# Reading a nanobody's interface with a HicB-like antitoxin

The starting design is a nanobody of 126 residues, and the prediction finds no reliable way to seat it on its target, a HicB-like antitoxin domain-containing protein. All structures and effects on binding described here are computed by a model, and none is measured at the bench.

Target sequence: MRYQVKLKKTEEGYAVWCPTWPGCWSQGDTEEEALENIKDAIQAYLETLEELNQDAESYYVEVG

Starting nanobody: QVQLVESGGGLVQAGGSLRLSCAASGNILDNKEYGWYRQTPGSQRELVATINYFAYIGAGNTNYVDSVKGRFTISGDNAKNTVYLQMSSLKPEDTAVYYCNLKEFDIETITLSSYWGQGTQVTVSS

In silico complex, binder last:
């Protein structure tokens, strides 16, 4: 599964986040570390969302 | 400014337990990652454990360095604005100064901030 992430170098390290889910973020001391860390964050984030949404019924809509 | 105050360090026999506390001046949720790091003289600080709080969903994701898996547990208590490191089965090589770190990410300004406590000494005797 491919996910788009954004990465920015800051003075405190590299910040990385998912533009689709801005609450899903991570960081690292290098680009490689940040990109590796966001993989774990995405997995955990999506698992949490799935659990939170289990009580609701699913519906499908077309956009566009 | 964020303030972090560590406590709970001390002298303990090998095989013993300690619980470190990191009291934060604000809430511990939303786009915050807390970490425990440790350092011995002559070495760089090394990561021990992290808890990453995602925005808007109140859940935290934890990670540990291999050498402490199964022995240490990081957790948070939102009511007390405190993050803990429960250390069990302590070994002499766990002797170090332990530091609490907070990293905050602000998506609106794309800013990463980092804050450190002053550290607490853990000494494990054989």
């Amino acid at each position: 599964m491919r996910y788009q992430v954004k990465l920015k170098k800051t003075e405190e390290g590299y910040a990385v986040w998912c533009p689709t889910w801005p609450g899903c973020w991570s960081q690292g001391d290098t680009e490689e570390e940040a990109l590796e860390n966001i993989k774990d964050a995405i997995q955990a984030y999506l698992e949490t969302l799935e659990e939170l949404n289990q009580d609701a019924e699913s519906y499908y809509v077309e956009v566009g | 400014q964020v303030q972090l105050v560590e406590s709970g360090g001390g002298l303990v026999q090998a095989g013993g337990s300690l619980r470190l506390s990191c009291a934060a001046s604000g809430n511990i949720l939303d786009n915050k990652e807390y970490g425990w790091y440790r350092q011995t003289p002559g070495s760089q600080r090394e990561l021990v454990a992290t808890i990453n709080y995602f925005a808007y969903i109140g859940a935290g994701n934890t990670n540990y360095v291999d050498s402490v898996k199964g022995r240490f547990t990081i957790s948070g208590d939102n009511a007390k604005n405190t993050v803990y490191l429960q250390m069990s089965s302590l070994k002499p090589e766990d002797t170090a100064v332990y530091y609490c770190n907070l990293k905050e990410f602000d998506i609106e300004t794309i800013t990463l901030s980092s804050y450190w406590g002053q550290g607490t000494q853990v000494t494990v005797s054989s």

Residues are numbered straight along each chain, with no antibody numbering scheme. Every edit is in the binder, whose three binding loops are CDR1, CDR2 and CDR3. Each variant is built from and compared with the current lead, the best design so far.

## Across the three binding loops

What happens on changing isoleucine 57 to valine? Ile57 lies in CDR2 and, with the binder's position uncertain, has no identifiable partner. Predicted binding is essentially unchanged. Valine is one carbon smaller, and the binder's position remains unresolved.

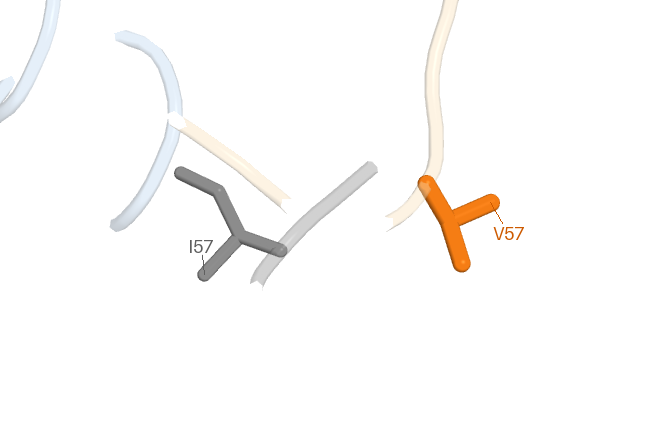
Isoleucine 57 to valine is shown with the old binder laid onto the new pose, the old side chain gray and the new one orange; target residues, blue in other close-ups, are too distant to be drawn. Only one of the repeated predictions is pictured each time, with dashes for its possible hydrogen bonds; the text counts only contacts that most of the models share.

What about isoleucine 57 to tryptophan together with leucine 112 to serine in CDR3? Neither original residue has contacts that can be trusted. The pair reduces predicted binding. One edit adds a bulky ring and the other removes a nonpolar side chain, but the placement stays uncertain and their effects cannot be separated.

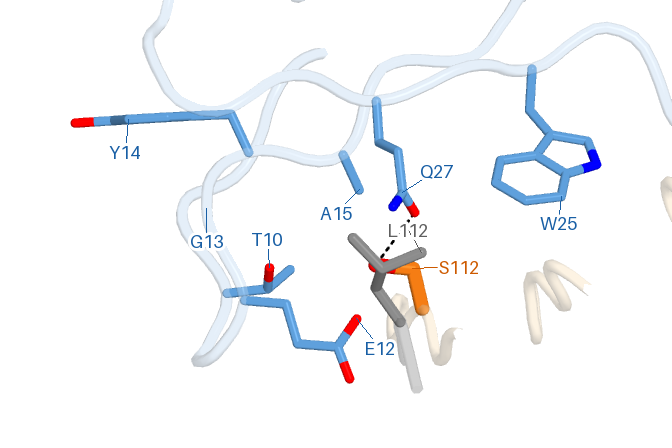
Leucine 112 to serine appears with target residues including Thr10, Glu12, Ala15 and Trp25.

How does the design respond to asparagine 31 to isoleucine in CDR1 and phenylalanine 105 to leucine in CDR3? The partners of both old residues are unknown. Predicted binding stays about the same. With branched aliphatic side chains at these positions, the nanobody still has no settled orientation.

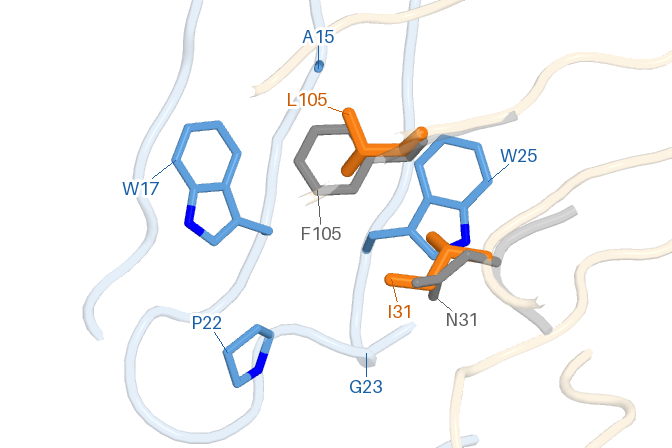
Asparagine 31 to isoleucine and phenylalanine 105 to leucine are drawn with target Ala15, Trp17, Pro22, Gly23 and Trp25.

What follows from isoleucine 57 to lysine with serine 113 to glycine in CDR3? Neither Ile57 nor Ser113 can be placed against the target. Predicted binding is about level with the start. The positive charge and more flexible backbone yield no dependable interface to examine.

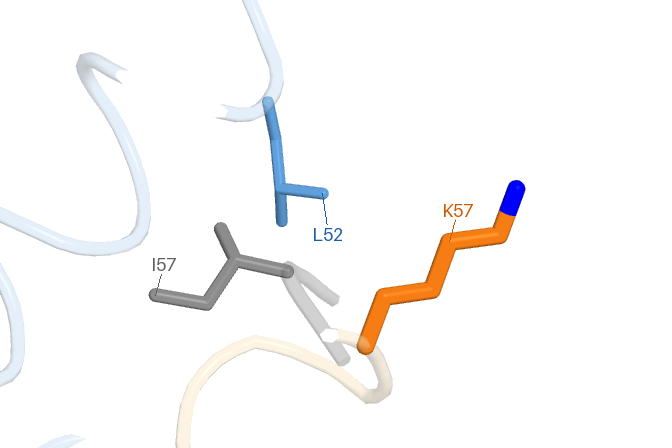
Isoleucine 57 to lysine is shown near target Leu52, with the old binder overlaid on the new pose.

What is the effect of phenylalanine 54 to valine in CDR2 plus phenylalanine 105 to tyrosine? Neither ring has an assignable contact. Predicted binding is reduced, and the starting design remains the current lead. The variant loses one ring and adds a hydroxyl to the other, but its structure is too uncertain to show which matters.

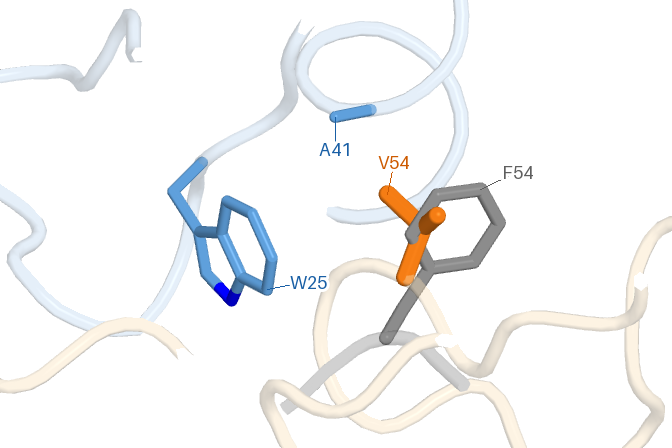
Phenylalanine 54 to valine appears with target Trp25 and Ala41, with the old binder overlaid on the new pose.

What does asparagine 31 to methionine do? The small, polar Asn31 has no defined partner. Predicted binding is improved, and this variant becomes the current lead. The binder now takes a credible position, with Met31 against target Gly23, in a loop, and target Trp25, on a strand. Methionine's flexible, sulfur-containing side chain probably suits the surface offered by a glycine and an aromatic ring.

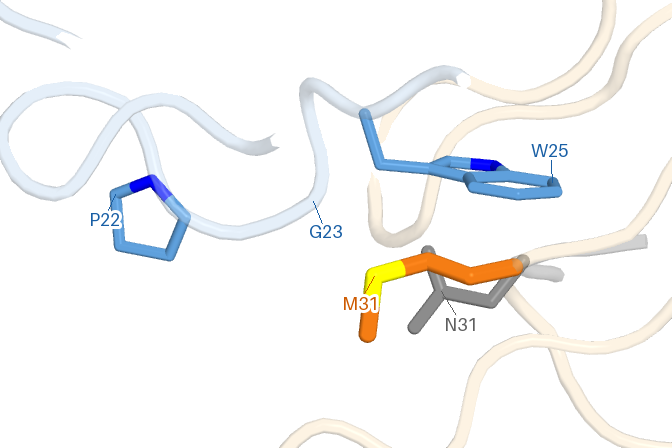
Asparagine 31 to methionine is drawn beside target Pro22, Gly23 and Trp25.

## CDR1 and CDR2 at the target's loop and helix

How does phenylalanine 54 to tryptophan fare? Phe54 lies between Gly23 and Cys24 of the target's loop and Ala41, Ala44 and Tyr45 of its helix. The edit reduces predicted binding. Trp54 reaches the same residues, while binder Tyr56 loses touch with target Gly23. The larger ring may crowd its neighbours without finding any new partner.

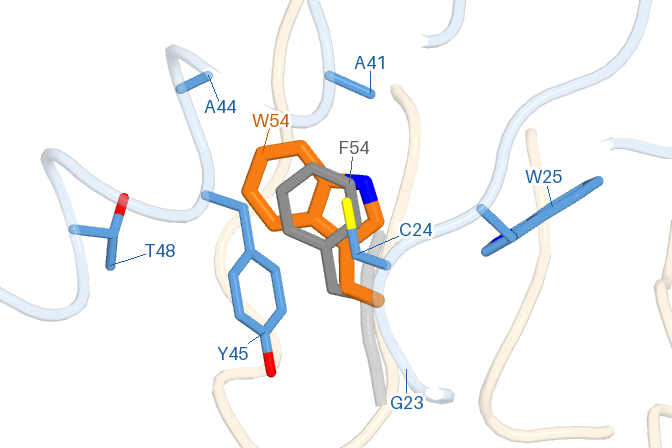
Phenylalanine 54 to tryptophan is shown among target residues including Gly23, Cys24, Ala41, Ala44 and Tyr45.

What comes of tyrosine 56 to leucine? This CDR2 tyrosine rests on target Pro22 and Gly23. Predicted binding is roughly unchanged, so the current lead stands. Leu56 makes no lasting contact with the target, which suggests that the tyrosine's contacts contribute little in this design.

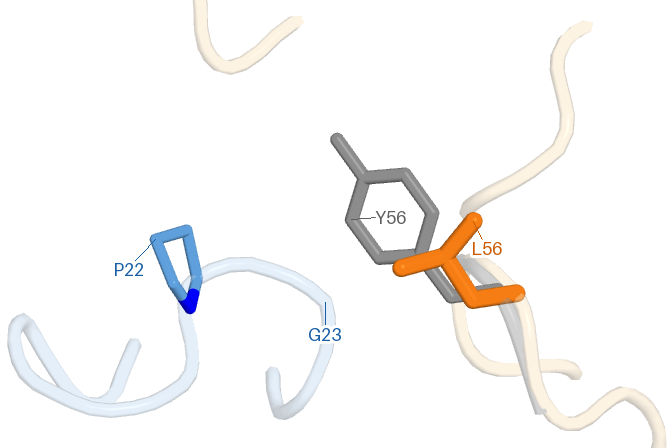
Tyrosine 56 to leucine appears with target Pro22 and Gly23.

What if isoleucine 57 to valine is paired with glutamate 104 to threonine? Ile57 touches target Tyr45, Thr48 and Leu52, whereas Glu104 in CDR3 has no consistent target partner. Predicted binding improves, and both edits are carried forward. Val57 touches target Tyr45 and Leu52, and Thr104 finds no regular partner, so the contacts do not explain the gain. Removing a negative charge could help against this acidic target. However, valine was tried alone only in the starting design, and neither edit can take the credit.

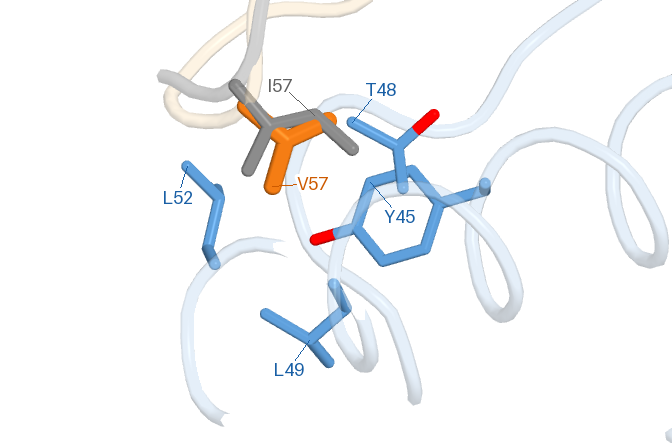
Isoleucine 57 to valine is drawn with target Tyr45, Thr48, Leu49 and Leu52.

What changes with methionine 31 to leucine? Met31 lies against target Gly23 and Trp25. Predicted binding is reduced. Leu31 keeps those partners, but binder Phe54 parts from target Cys24 and binder Tyr56 from target Gly23. Leucine is also nonpolar, so its branched shape may be the difficulty, nudging CDR2 out of position.

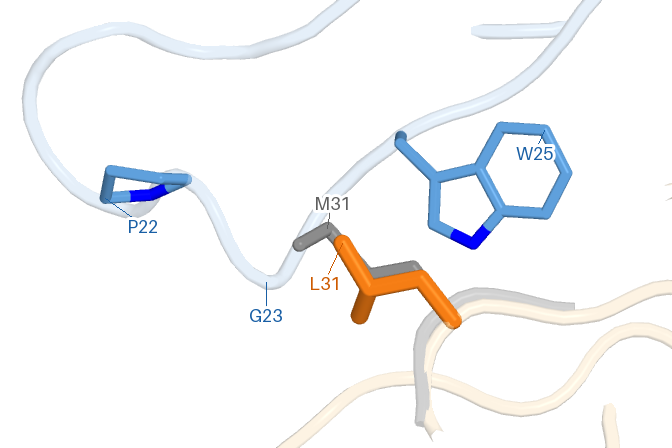
Methionine 31 to leucine is shown beside target Pro22, Gly23 and Trp25.

And methionine 31 to leucine combined with tyrosine 56 to methionine? In the current lead, Met31 meets target Gly23 and Trp25, and Tyr56 meets target Pro22 and Gly23. Predicted binding is greatly reduced. Leu31 retains the contacts at its position, but Met56 has no stable hold, and binder Asn52 and the backbone of binder Tyr53 lose their hydrogen bonds to target Trp25. The drop exceeds that from Leu31 alone, so Met56 appears to add a cost in this combination, although leucine at 56 was tolerated earlier.

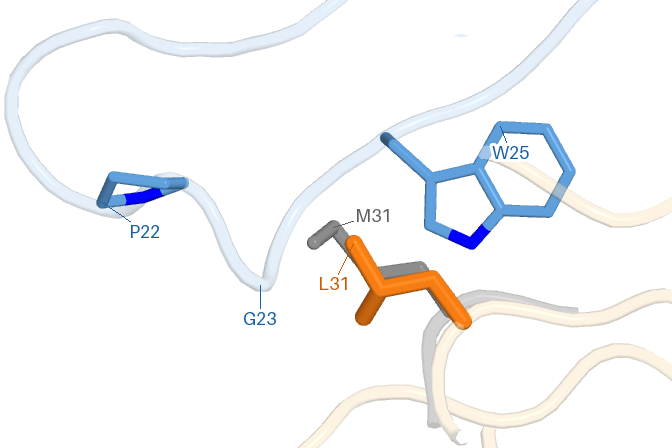
The methionine 31 to leucine edit of this pair appears with target Pro22, Gly23 and Trp25.

What results from phenylalanine 54 to asparagine? Here the ring contacts target Cys24, Ala41, Ala44 and Tyr45. There is a large reduction in predicted binding. Asn54 touches only target Gly23 and Cys24. Binder Tyr56 trades target Pro22 for target Tyr45, and binder Asn52 no longer hydrogen-bonds to target Trp25. A short polar amide probably cannot cover the nonpolar face of the helix as a phenyl ring does.

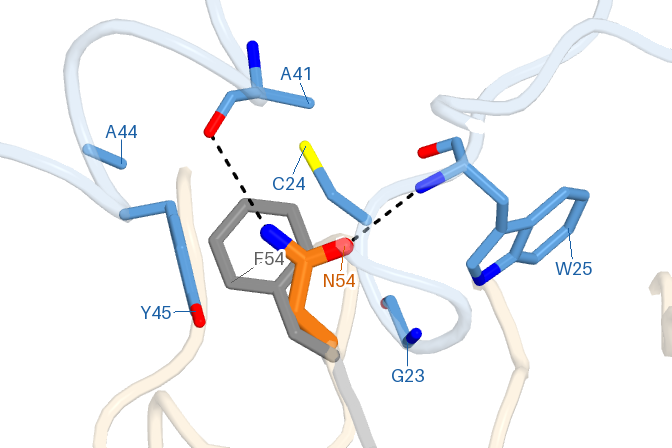
Phenylalanine 54 to asparagine is drawn with target Gly23, Cys24, Trp25, Ala41, Ala44 and Tyr45.

How do lysine 32 to glycine and phenylalanine 54 to asparagine act together? Lys32 in CDR1 only grazes target Trp25, while Phe54 spans target Cys24 and the helix. Predicted binding is sharply reduced, and the binder can no longer be placed reliably. Asn54 alone causes a large loss, so the glycine's share is unclear.

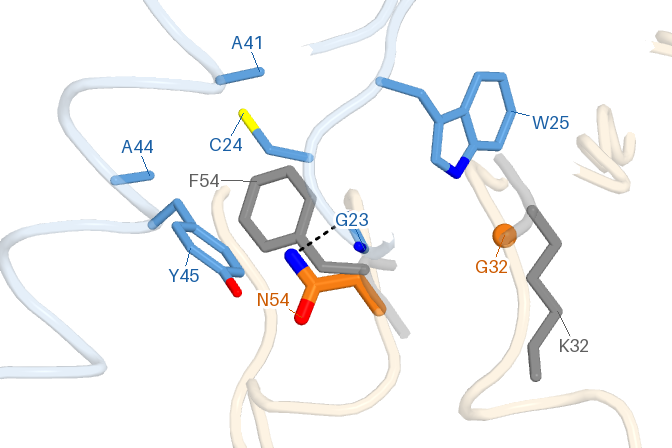
Lysine 32 to glycine and phenylalanine 54 to asparagine appear with target residues including Cys24, Trp25, Ala41 and Tyr45.

What does methionine 31 to asparagine, the starting residue, do in the current lead? Met31 covers target Gly23 and Trp25. The reversal reduces predicted binding. Asn31 touches only target Trp25, and binder Asn52 loses its hydrogen bonding to that residue. Binder Phe54 shifts from target Cys24 to Trp25, binder Val57 reaches target Leu49, and the backbone of binder Ala59 hydrogen-bonds to target Thr48. These new contacts apparently do not make up for the fit that methionine supports.

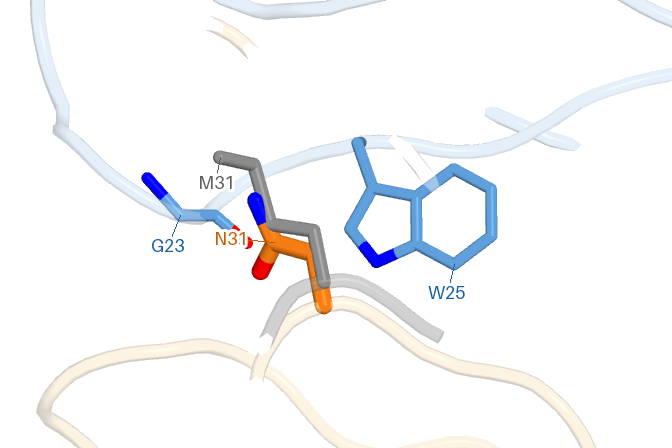
Methionine 31 to asparagine is shown with target Gly23 and Trp25.

## CDR3 and CDR1 along the target's strands

What is the result of leucine 112 to glutamine? Leu112 sits among target Thr10, Glu12 and Gly13 in a loop and target Trp25 and Gln27 on a strand. Predicted binding is reduced. Gln112 hydrogen-bonds to target Thr10 and still touches target Glu12, but leaves the others, and binder Asn52 loses a hydrogen bond to target Trp25. The new polar contact seems a poor exchange for leucine's nonpolar packing.

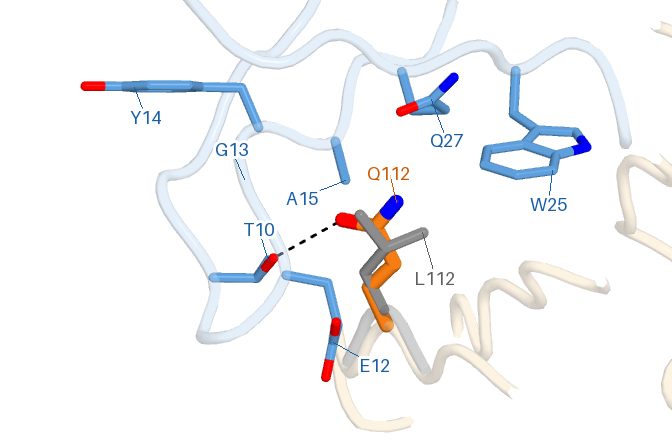
Leucine 112 to glutamine appears with target residues including Thr10, Glu12, Gly13, Trp25 and Gln27.

How does glutamate 33 to serine play out? Glu33 in CDR1 leans on target Trp25 and hydrogen-bonds to target Gln27. Predicted binding is greatly improved, making this the current lead. Ser33 fits against both residues without that hydrogen bond. Target Asp29 gains a hydrogen bond from binder Tyr37, in the framework, and a salt bridge with binder Lys103, in CDR3. Binder Asn61 moves from target Ala44 to Ala41, binder Phe54 leaves target Cys24, and binder Asn52 keeps only its bond to the backbone of target Trp25. A likely explanation is that a small, neutral side chain relieves crowding and charge repulsion, letting the binder approach target Asp29.

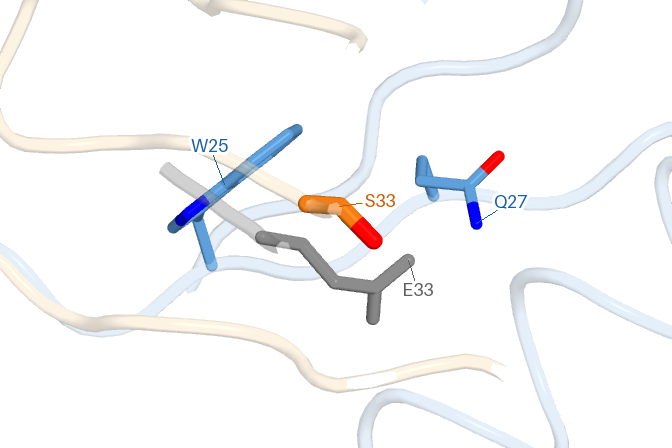
Glutamate 33 to serine is drawn beside target Trp25 and Gln27.

What happens with leucine 112 to valine? Leu112 now contacts target Glu12, Gly13, Ala15 and Trp25. This edit reduces predicted binding. Val112 reaches only target Thr10. Hydrogen bonds form from the backbone of binder Ile110 to target Lys8, and from binder Ser114 and Trp116 to target Glu12. However, binder Ser33 leaves target Gln27, and the salt bridge to target Asp29 breaks. Valine may be too short to fill leucine's place, so that CDR3 settles differently.

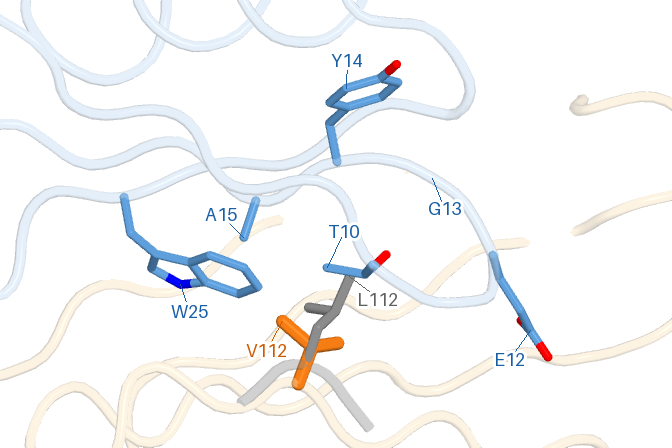
Leucine 112 to valine is shown with target Thr10, Glu12, Gly13, Tyr14, Ala15 and Trp25.

## The backbone around target Gly23 and Trp25

What do alanine 55 to leucine and tyrosine 56 to threonine do to CDR2? Ala55 forms a backbone-to-backbone hydrogen bond with target Gly23, and Tyr56 lies over target Pro22 and Gly23. Predicted binding is much reduced. Leu55 touches target Gly23 without the hydrogen bond, and Thr56 merely brushes target Tyr45, Thr48 and Leu49. Binder Ala59 loses target Thr48, and gains elsewhere, such as a hydrogen bond from binder Ser33 to target Gln27, do not compensate. The pair probably displaces the CDR2 backbone, though neither edit is tested alone.

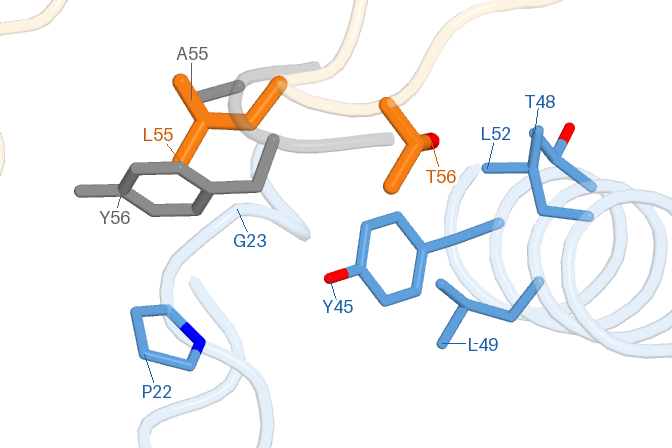
Alanine 55 to leucine and tyrosine 56 to threonine appear with target Pro22, Gly23, Tyr45, Thr48, Leu49 and Leu52.

What follows from methionine 31 to asparagine with asparagine 52 to glutamine? Met31 rests on target Gly23 and Trp25, and Asn52 in CDR2 hydrogen-bonds to the backbone of target Trp25. Predicted binding is strongly reduced. Both new residues keep those contacts, yet hydrogen bonds disappear between binder Ala55 and target Gly23 and between binder Tyr37 and target Asp29. Binder Ser33 also leaves target Gln27, while binder Phe54, Asn61 and Leu112 pick up other contacts. The longer glutamine may hold its bond by shifting the binder, but Asn31 alone was costly in an earlier lead, so the blame cannot be divided.

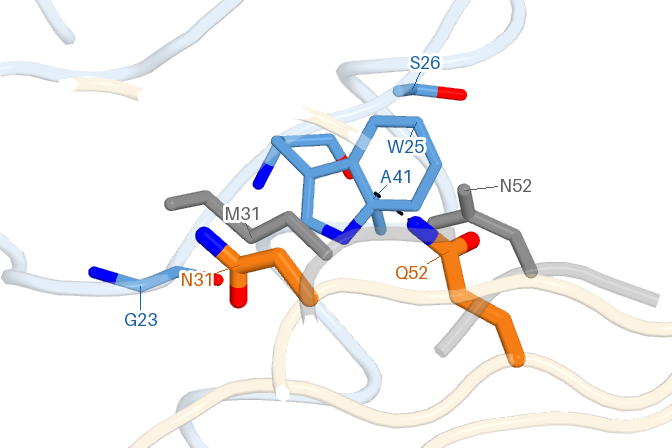
Methionine 31 to asparagine and asparagine 52 to glutamine are drawn with target Gly23, Trp25, Ser26 and Ala41.

## The whole interface

The best design overall carries asparagine 31 to methionine, glutamate 33 to serine, isoleucine 57 to valine and glutamate 104 to threonine. Its predicted binding is greatly improved over the start, and its interface is modelled with confidence.

Final nanobody: QVQLVESGGGLVQAGGSLRLSCAASGNILDMKSYGWYRQTPGSQRELVATINYFAYVGAGNTNYVDSVKGRFTISGDNAKNTVYLQMSSLKPEDTAVYYCNLKTFDIETITLSSYWGQGTQVTVSS

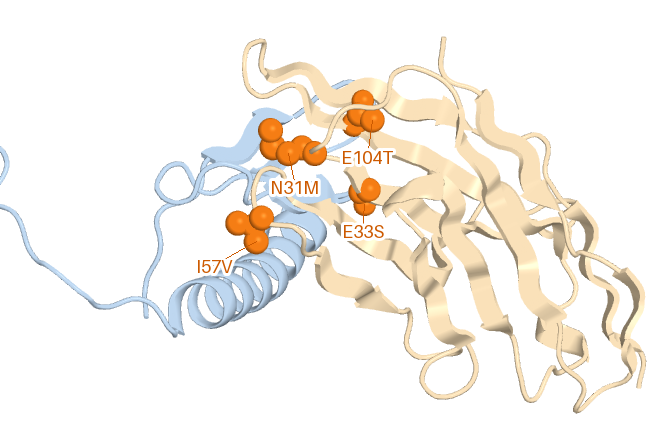
The whole final complex is shown with the target pale blue, the binder pale orange and the side chains that differ from the start as orange spheres.

The predictions favor a binder that surrounds target Trp25 with closely fitting side chains. At binder position 31, flexible methionine is preferred to leucine or asparagine. At 112, leucine does better than polar glutamine or shorter valine. At 33, small neutral serine is much preferred to glutamate, and it comes with polar contacts from binder Tyr37 and Lys103 to target Asp29. Binder Phe105, Ile107 and Ile110 extend the nonpolar surface over target Trp17, although no variant isolates their contribution.

Against the target's helix, the predictions favor phenylalanine at 54, with tryptophan poorer and asparagine far poorer. Valine at 57 and threonine at 104 are supported only as a pair. Position 56 tolerates leucine, but methionine and threonine there each belong to a pair of edits that greatly reduces predicted binding. The modelled interface also appears to depend on hydrogen bonds from binder Asn52 and the Tyr53 and Ala55 backbones to target Trp25 and Gly23, so added bulk at 52 or 55 calls for caution. Above all, the predictions argue against trading a good nonpolar fit at 31, 54 or 112 for a polar side chain, even when a new hydrogen bond appears.